# An antibody Fv against a LexA repressor DNA-binding domain

A loop tyrosine, cradled between the antibody's heavy and light chains, is the most distinctive residue of this site on the LexA repressor DNA-binding domain-containing protein of *Clostridium symbiosum*. Every statement about binding here comes from a prediction, and the structures too are computed, not measured.

Target sequence: MKTKETVKQVIVDYIQEYDYAPSIREIADIAYCAQSTAHQYVRELLRSGELETSHPGMPRALRLPERRYRIDSRALKEVIVGLAGCDGEDDYARGWDDAFEAIMRAMDKMRI

Starting Fv: VH: DVQLQESGPGLVKPSQSLSLTCTVTGYSISSGGPWNWIRQFPGNELEWMGYILSNGVTNYNPSLKSRISITRDTSKNQFFLQLNPVTTEDTATYYCARLDLKSRILAYWGQGTLVTVSA VL: DIKMTQSPSLMSASPGEKVTMTCSASSSGDYSYWYQQKPRSSPKPWIYLTSNLASGVPARFSGSGSGTSYSLTISSMEAEDAATYYCQQNFPGQLTFGAGTKLEIK

Co-folded model of the target and the binder:
Amino acid sequence: MKTKETVKQVIVDYIQEYDYAPSIREIADIAYCAQSTAHQYVRELLRSGELETSHPGMPRALRLPERRYRIDSRALKEVIVGLAGCDGEDDYARGWDDAFEAIMRAMDKMRI
Amino acid sequence: DVQLQESGPGLVKPSQSLSLTCTVTGYSISSGGPWNWIRQFPGNELEWMGYILSNGVTNYNPSLKSRISITRDTSKNQFFLQLNPVTTEDTATYYCARLDLKSRILAYWGQGTLVTVSA
Amino acid sequence: DIKMTQSPSLMSASPGEKVTMTCSASSSGDYSYWYQQKPRSSPKPWIYLTSNLASGVPARFSGSGSGTSYSLTISSMEAEDAATYYCQQNFPGQLTFGAGTKLEIK
Repeated sequence: MKTKETVKQVIVDYIQEYDYAPSIREIADIAYCAQSTAHQYVRELLRSGELETSHPGMPRALRLPERRYRIDSRALKEVIVGLAGCDGEDDYARGWDDAFEAIMRAMDKMRI
Repeated sequence: DVQLQESGPGLVKPSQSLSLTCTVTGYSISSGGPWNWIRQFPGNELEWMGYILSNGVTNYNPSLKSRISITRDTSKNQFFLQLNPVTTEDTATYYCARLDLKSRILAYWGQGTLVTVSA
Repeated sequence: DIKMTQSPSLMSASPGEKVTMTCSASSSGDYSYWYQQKPRSSPKPWIYLTSNLASGVPARFSGSGSGTSYSLTISSMEAEDAATYYCQQNFPGQLTFGAGTKLEIK
């Protein structure tokens, strides 16, 4: 029986649907296993790094390991400028660059 | 809104394979689950058969484990039931349904399709 | 083996009467779930997590219970409540439905 895989995927699906983690009771109810079994597999998944926690011992603190995204800011900027059709407006182009850099900075903060 | 619709042959011969399709609209089956098969016998008894999660991991009723397979095709947003081999005792109305993870009830059901197993 | 009994299997009630049906199991569960089914229709979610009404369920319905015994109650029967009601409980390795209570209007 691949109950550990079921427990893991129940957690993944729950977080993906609701943006917060399920409790041990909820995991057990959906996976049709005992709460002690769900708790054991959650500990194993934390140990292996397949899950993370922001607050050890708090069930709704479980989260998935974050994937990092890199945006080629130069390429994105070139596309947007090309769509805008801007001709020689120095203040306009500088404002756009400043807005783009602020967006990129905010995106970096959201990873934390 | 999530909608589910069962399809497949209504008549299957004993010892052959029963194959059904559930077509899902309004929600991507790869975005969340679980996606379930339930059947209702002529005496109105309900039986949970199993489910498939968004990544393809399955969980089956132990009484069917040797005969059941649930699979999916995410490009068509469909999931499938295969039961092999069948007997006349597998005659039932077959439903697909989505479990709501928060309330833990089978919240969305298809209309059901009758499958008769007879020589 | 876990056995579930849904009682009564068949009952009738006049408009305005209080209706109670029960679902019991040989092993303790955490919650019950209830479905309403009318002829030629799929089951509909009715009560979840023992006592919560599903969307669109009239306030005259209630659920209660714990352990091995759960119930569905209609405070005042209406004609549209005539249906078959199924309970469900979850156990390790099993999701089990009761055999149903058919409720008829007098």

Numbering runs sequentially along each chain and follows no antibody scheme. Besides that tyrosine, Tyr32, the target presents a helical surface on which Tyr14, Tyr18 and Ile30 lie among acidic residues.

## The central helical surface

The first design has isoleucine in place of heavy-chain Leu99, a CDR-H3 residue resting against target Ile30. What this substitution does to predicted binding is weaken it, so the starting Fv is kept. Isoleucine only grazes target Ile30 and Tyr32, and nearby contacts rearrange. Branching closer to the backbone probably suits this space less well.

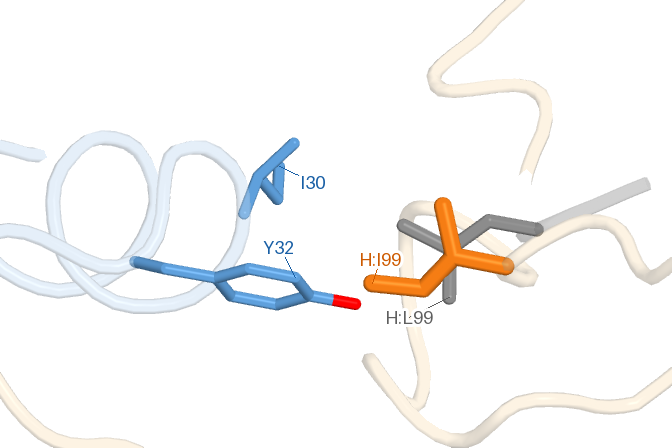
Isoleucine (orange) in place of heavy-chain Leu99 (gray), with target Ile30 and Tyr32 in blue. Dashes in these pictures mark polar contacts in a single prediction; the text goes by what most predictions agree on, which may be fewer bonds.

The next design puts phenylalanine in place of both heavy-chain Leu53 (CDR-H2), which contacts target Thr6, Gln9 and Val10, and heavy-chain Leu101 (CDR-H3), which contacts target Asp13, Tyr14, Tyr18 and Ile30. It also has alanine in place of light-chain Gly93 (CDR-L3), whose backbone hydrogen-bonds to that of target Tyr32. With these substitutions, the modelled complex seems about as tightly bound, and they are not retained. All three positions keep their partners, suggesting room for larger nonpolar groups, although heavy-chain Gly33 and Ser54 lose hydrogen bonds.

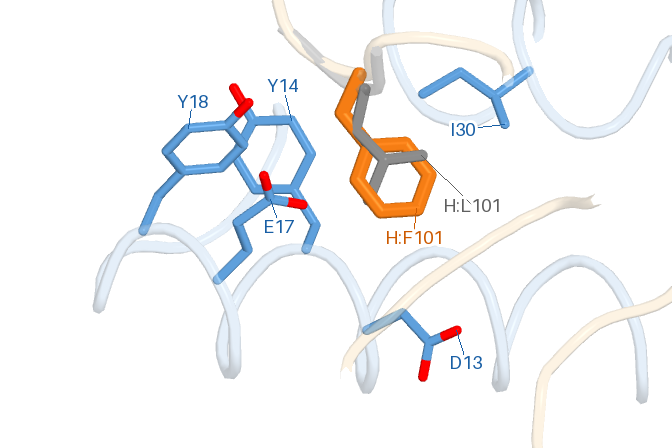
Phenylalanine in place of heavy-chain Leu101, with target Asp13, Tyr14, Glu17, Tyr18 and Ile30.

At the same two leucines, another design has aspartate in place of heavy-chain Leu53 and alanine in place of Leu101, plus glutamine in place of heavy-chain Gly32 (CDR-H1), which grazes target Asp13. Predicted affinity stands far below that of the starting Fv. The antibody cannot be placed reliably. Lost nonpolar contact is a plausible cause, but the individual effects are not separable.

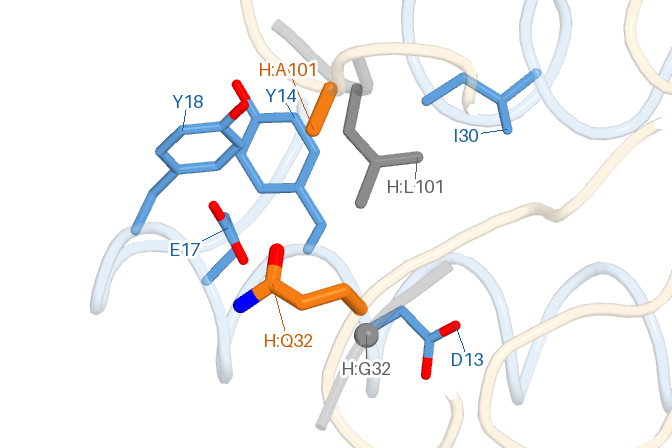
Alanine in place of heavy-chain Leu101 and glutamine in place of Gly32, laid onto the earlier pose beside target Asp13, Tyr14, Glu17, Tyr18 and Ile30.

A further design has leucine in place of heavy-chain Asn59 (CDR-H2), which hydrogen-bonds to the target Ala31 backbone. In CDR-H3, it puts glutamate in place of Asp100, hydrogen-bonded to target Tyr18, and proline in place of Lys102, bonded to target Tyr18 through its backbone and also to Tyr20. What this combination does to predicted binding is weaken it greatly. No dependable structure emerges. Lost hydrogen bonds or a loop constrained by proline could be responsible.

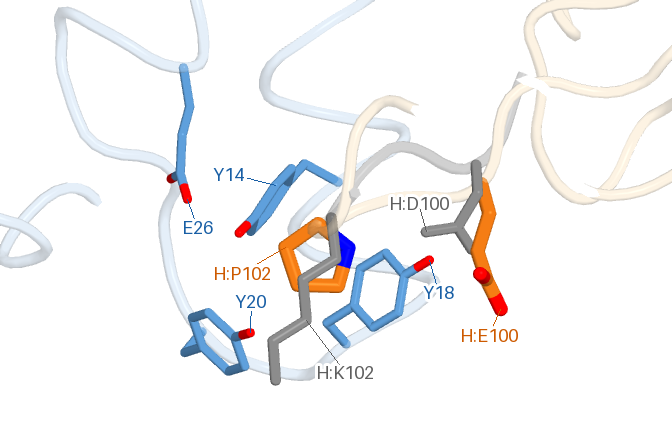
Proline in place of heavy-chain Lys102 and glutamate in place of Asp100, with target Tyr14, Tyr18, Tyr20 and Glu26.

Glycine in place of heavy-chain Leu101 changes only the residue lying among target Asp13, Tyr14, Tyr18 and Ile30. With glycine, the modelled complex seems far more loosely bound. Its geometry is uncertain, but this isolated substitution suggests that filling the hydrophobic patch matters. Glycine may also make the loop too flexible.

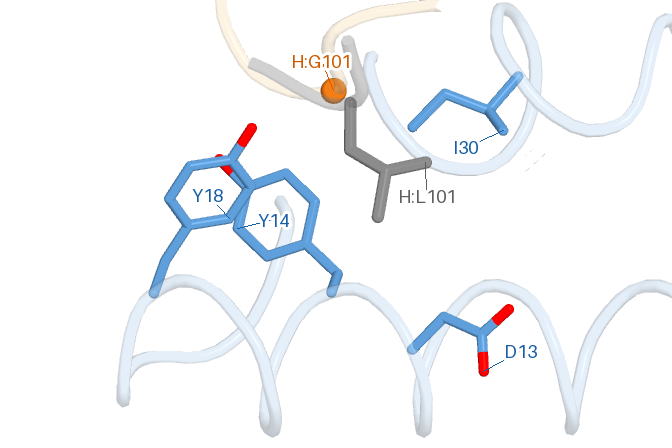
Glycine in place of heavy-chain Leu101, with target Asp13, Tyr14, Tyr18 and Ile30.

## The Tyr32 loop and the first helix

Arginine in place of light-chain Gly93 alters the backbone partner of target Tyr32. Predicted affinity stands below that of the starting Fv, still the best design so far. The backbone hydrogen bond persists, and the contacts do not explain the decline.

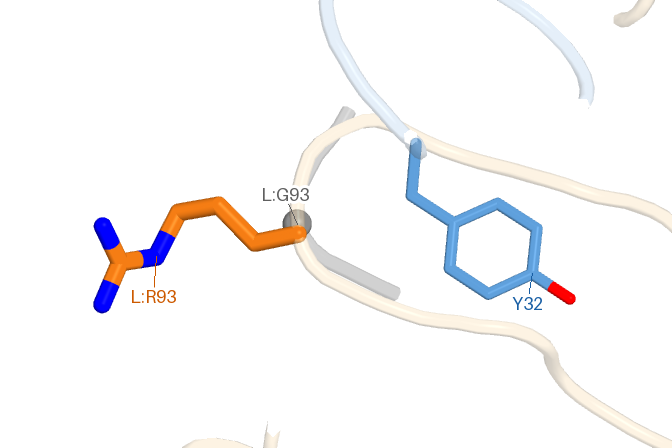
Arginine in place of light-chain Gly93 beside target Tyr32, with the earlier antibody laid onto the new pose.

The next design has glutamate in place of heavy-chain Leu53, which lies against target Thr6, Gln9 and Val10. The predicted effect on binding is to weaken it sharply. No trustworthy arrangement is found. A carboxylate is probably costly to bury against target Val10 and near acidic Asp13, consistent with the earlier aspartate-containing design and the apparent tolerance of phenylalanine.

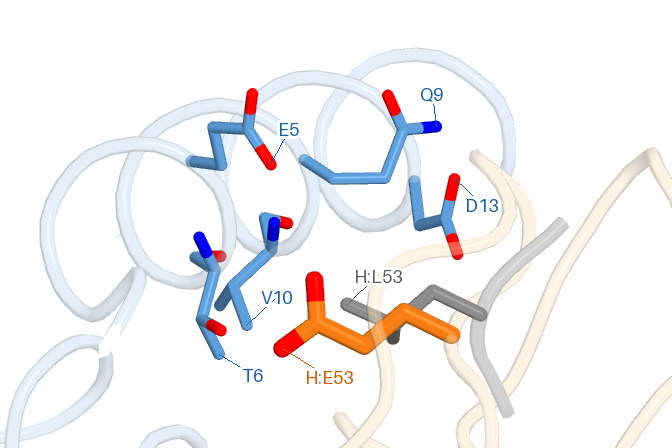
Glutamate in place of heavy-chain Leu53, laid onto the earlier pose beside target Glu5, Thr6, Gln9, Val10 and Asp13.

Another design puts phenylalanine in place of heavy-chain Tyr51 (CDR-H2), which contacts target Tyr32 and hydrogen-bonds to the Ile30 backbone. It adds isoleucine in place of heavy-chain Leu101, on the central patch, and methionine in place of light-chain Leu95 (CDR-L3), against target Tyr32. With these substitutions, the modelled complex seems much more loosely bound. Its contacts cannot be assigned. The missing hydroxyl or either altered shape might contribute, although each exchange is chemically conservative.

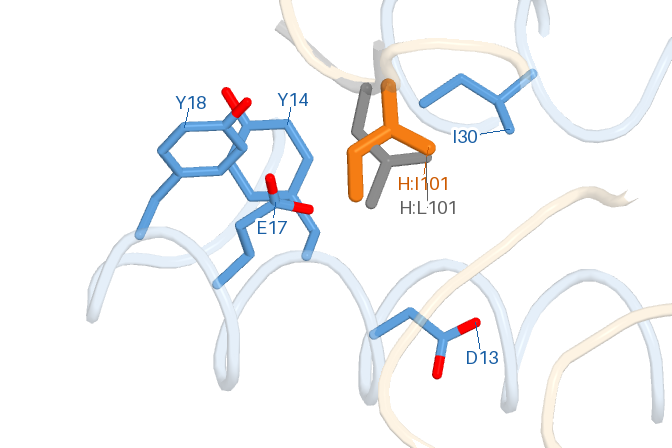
Isoleucine in place of heavy-chain Leu101, with target Asp13, Tyr14, Glu17, Tyr18 and Ile30.

Threonine in place of heavy-chain Val57 changes a CDR-H2 residue touching target Thr6. Predicted affinity stands above that of the starting Fv, making this the best design so far. Threonine lies against target Gln9, while target Arg25 trades a salt bridge with light-chain Asp30 for a hydrogen bond with light-chain Tyr31. A similarly shaped side chain bearing a hydroxyl plausibly suits this polar edge.

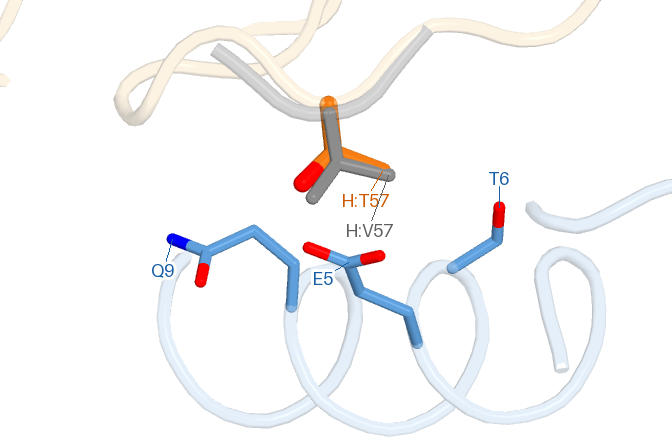
Threonine in place of heavy-chain Val57, with target Glu5, Thr6 and Gln9.

## The rim and its hydrogen bonds

Building on heavy-chain Thr57, the next design has phenylalanine in place of light-chain Asp30 (CDR-L1), which now hydrogen-bonds to target Gln35 and sits near target Asp29. It also has glutamate in place of heavy-chain Asp100 and glycine in place of light-chain Gln94 (CDR-L3), which here only brush target Tyr18 and Tyr32, respectively. What these substitutions do to predicted binding is strengthen it, and all are carried forward. Phenylalanine rests against target Arg25, which loses its bond to light-chain Tyr31, while the other new residues remain marginal. Relief of repulsion between the aspartates may help, but no substitution can be credited alone.

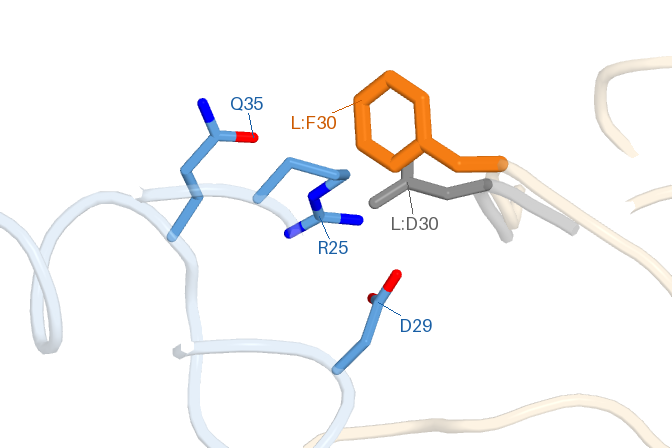
Phenylalanine in place of light-chain Asp30, with target Arg25, Asp29 and Gln35.

Asparagine in place of light-chain Gly93 revisits the backbone link to target Tyr32. With asparagine, the modelled complex seems about as tightly bound as the best design so far, and glycine stays. The link survives, as with alanine and arginine, presumably because it requires no side-chain atoms.

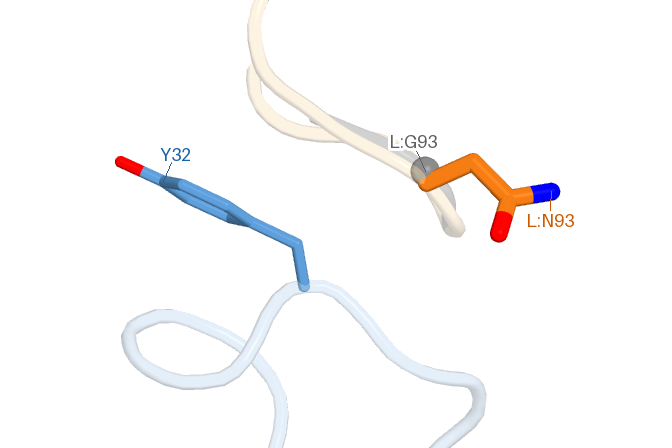
Asparagine in place of light-chain Gly93, with target Tyr32.

Another design has threonine in place of heavy-chain Asn59, the hydrogen-bond partner of the target Ala31 backbone. Predicted affinity stands below that of the best design so far. Threonine merely skims target Thr6 and Tyr32, and light-chain Phe30 and Pro92 lose contact with target Arg25 and Ala34, respectively. The shorter side chain probably cannot reach the backbone as asparagine does.

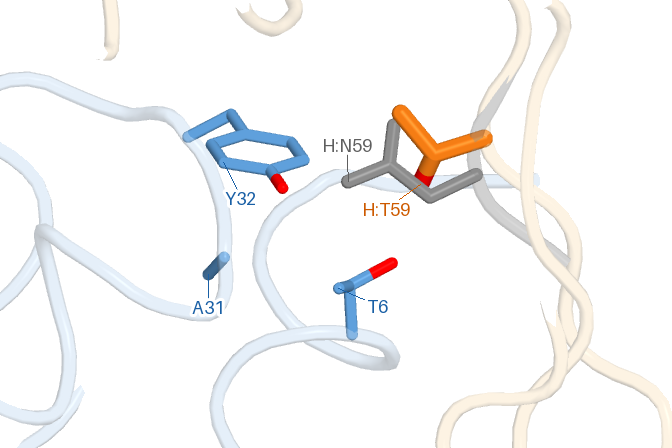
Threonine in place of heavy-chain Asn59, with target Thr6, Ala31 and Tyr32.

The next design puts threonine in place of heavy-chain Ser54 (CDR-H2), hydrogen-bonded to target Gln9 and Asp13, and histidine in place of heavy-chain Arg98 (CDR-H3), salt-bridged to target Glu17. It also has leucine in place of light-chain Gly94, at the fringe of target Tyr32. Their predicted effect on binding is to weaken it greatly. No reliable complex results. Shorter, mostly neutral histidine is unlikely to preserve the salt bridge, though added bulk at either other position could also matter.

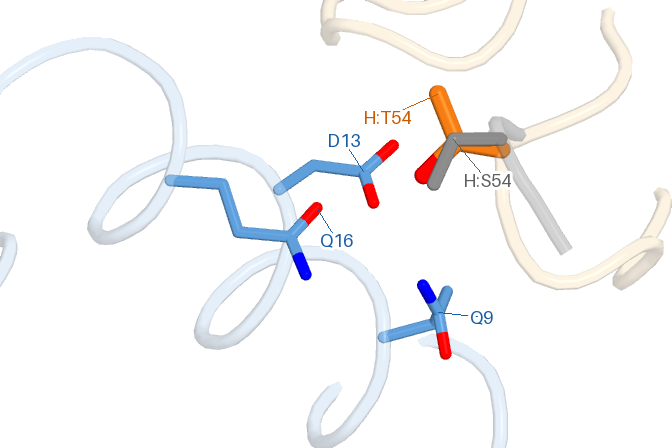
Threonine in place of heavy-chain Ser54, laid onto the earlier pose beside target Gln9, Asp13 and Gln16.

## The surface from Arg25 to Tyr32

Proline in place of light-chain Leu95 changes a side chain lying against target Tyr32. With proline, the modelled complex seems more tightly bound, and this becomes the best design so far. Proline keeps that contact, while light-chain Asn90 loses a hydrogen bond to the target Asp29 backbone. The contacts do not explain the gain, but proline may steady CDR-L3 in a suitable shape.

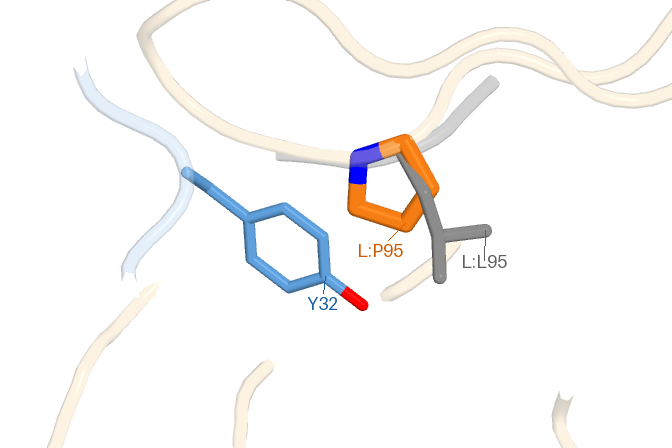
Proline in place of light-chain Leu95, with target Tyr32.

Glycine in place of light-chain Tyr31 alters a CDR-L1 residue touching target Arg25. Predicted affinity stands about level with that of the best design so far, which keeps its tyrosine. Glycine makes no consistent contact, and heavy-chain Leu99 loses its contact with target Ile30. However, light-chain Phe30 reaches target Ala28 and Asp29, and light-chain Tyr33 hydrogen-bonds to that aspartate, possibly compensating.

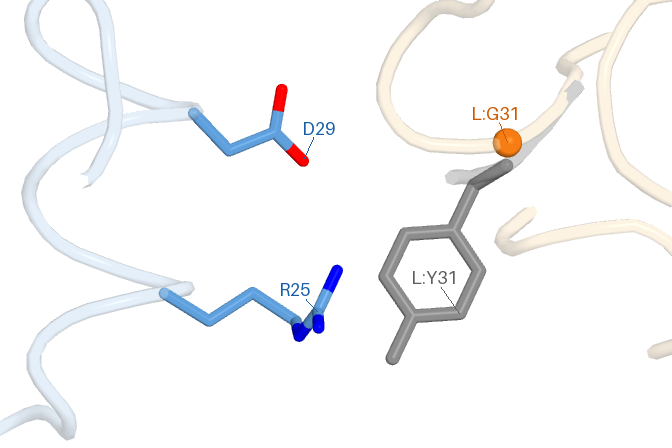
Glycine in place of light-chain Tyr31, with target Arg25 and Asp29.

Another design has alanine in place of heavy-chain Ser54, bonded to target Gln9 and Asp13, and asparagine in place of heavy-chain Thr57, now against target Glu5 and Gln9. It adds lysine in place of heavy-chain Arg104 (CDR-H3), which touches target Ile30 and forms salt bridges with Glu26 and Asp29. What the combination does to predicted binding is weaken it, and it is not retained. Alanine and asparagine make only glancing contacts, while lysine keeps the same neighbours but loses the Asp29 bridge. The thinner polar network probably explains the decline, though each substitution's share is unknown.

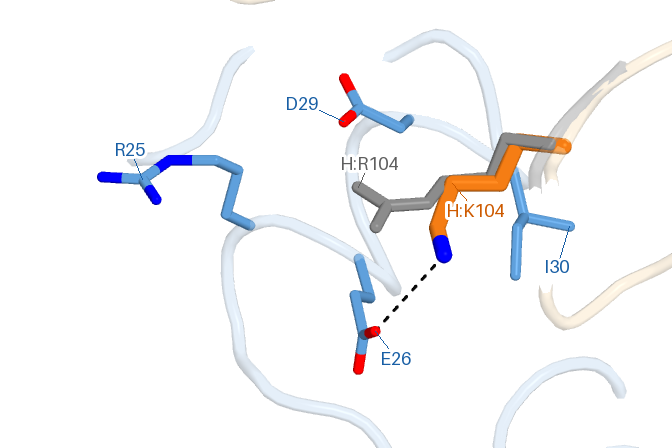
Lysine in place of heavy-chain Arg104, with target Arg25, Glu26, Asp29 and Ile30.

## The whole interface

The best design overall carries heavy-chain Thr57 and Glu100 with light-chain Phe30, Gly94 and Pro95. Its predicted binding is far stronger than that of the starting Fv, and its interface is modelled with confidence.

Final Fv: VH: DVQLQESGPGLVKPSQSLSLTCTVTGYSISSGGPWNWIRQFPGNELEWMGYILSNGTTNYNPSLKSRISITRDTSKNQFFLQLNPVTTEDTATYYCARLELKSRILAYWGQGTLVTVSA VL: DIKMTQSPSLMSASPGEKVTMTCSASSSGFYSYWYQQKPRSSPKPWIYLTSNLASGVPARFSGSGSGTSYSLTISSMEAEDAATYYCQQNFPGGPTFGAGTKLEIK

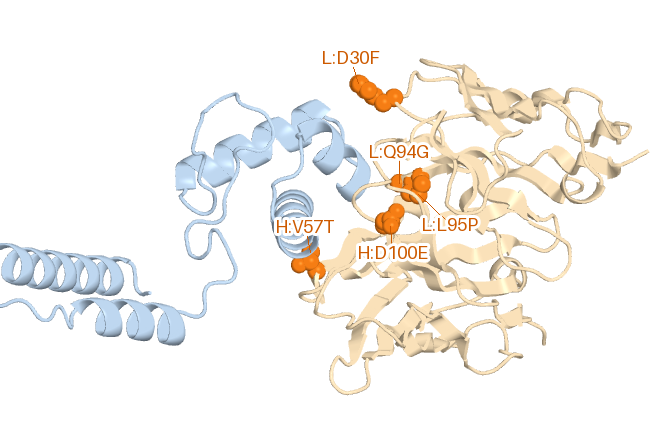
The final complex, with the target pale blue, the antibody pale orange and side chains that differ from the start as orange spheres.

The predictions favor substantial nonpolar side chains at heavy-chain positions 101 and 53, facing the target's Tyr14–Tyr18–Ile30 patch and Val10, respectively, and leucine over isoleucine at heavy-chain 99. Around target Tyr32, the favored arrangement has heavy-chain Trp48 and Tyr51, light-chain Pro95 and a backbone hydrogen bond from light-chain 93.

The favored polar network pairs heavy-chain Asn59 with the target Ala31 backbone. It also keeps heavy-chain Ser54, Arg98, Lys102 and Arg104 against the target's acidic and polar groups, although these are changed only in combinations. At the edges, the predictions favor threonine at heavy-chain 57 and, less certainly, phenylalanine over aspartate at light-chain 30. They argue against glycine at heavy-chain 101, an acid at heavy-chain 53, threonine at heavy-chain 59 and arginine at light-chain 93.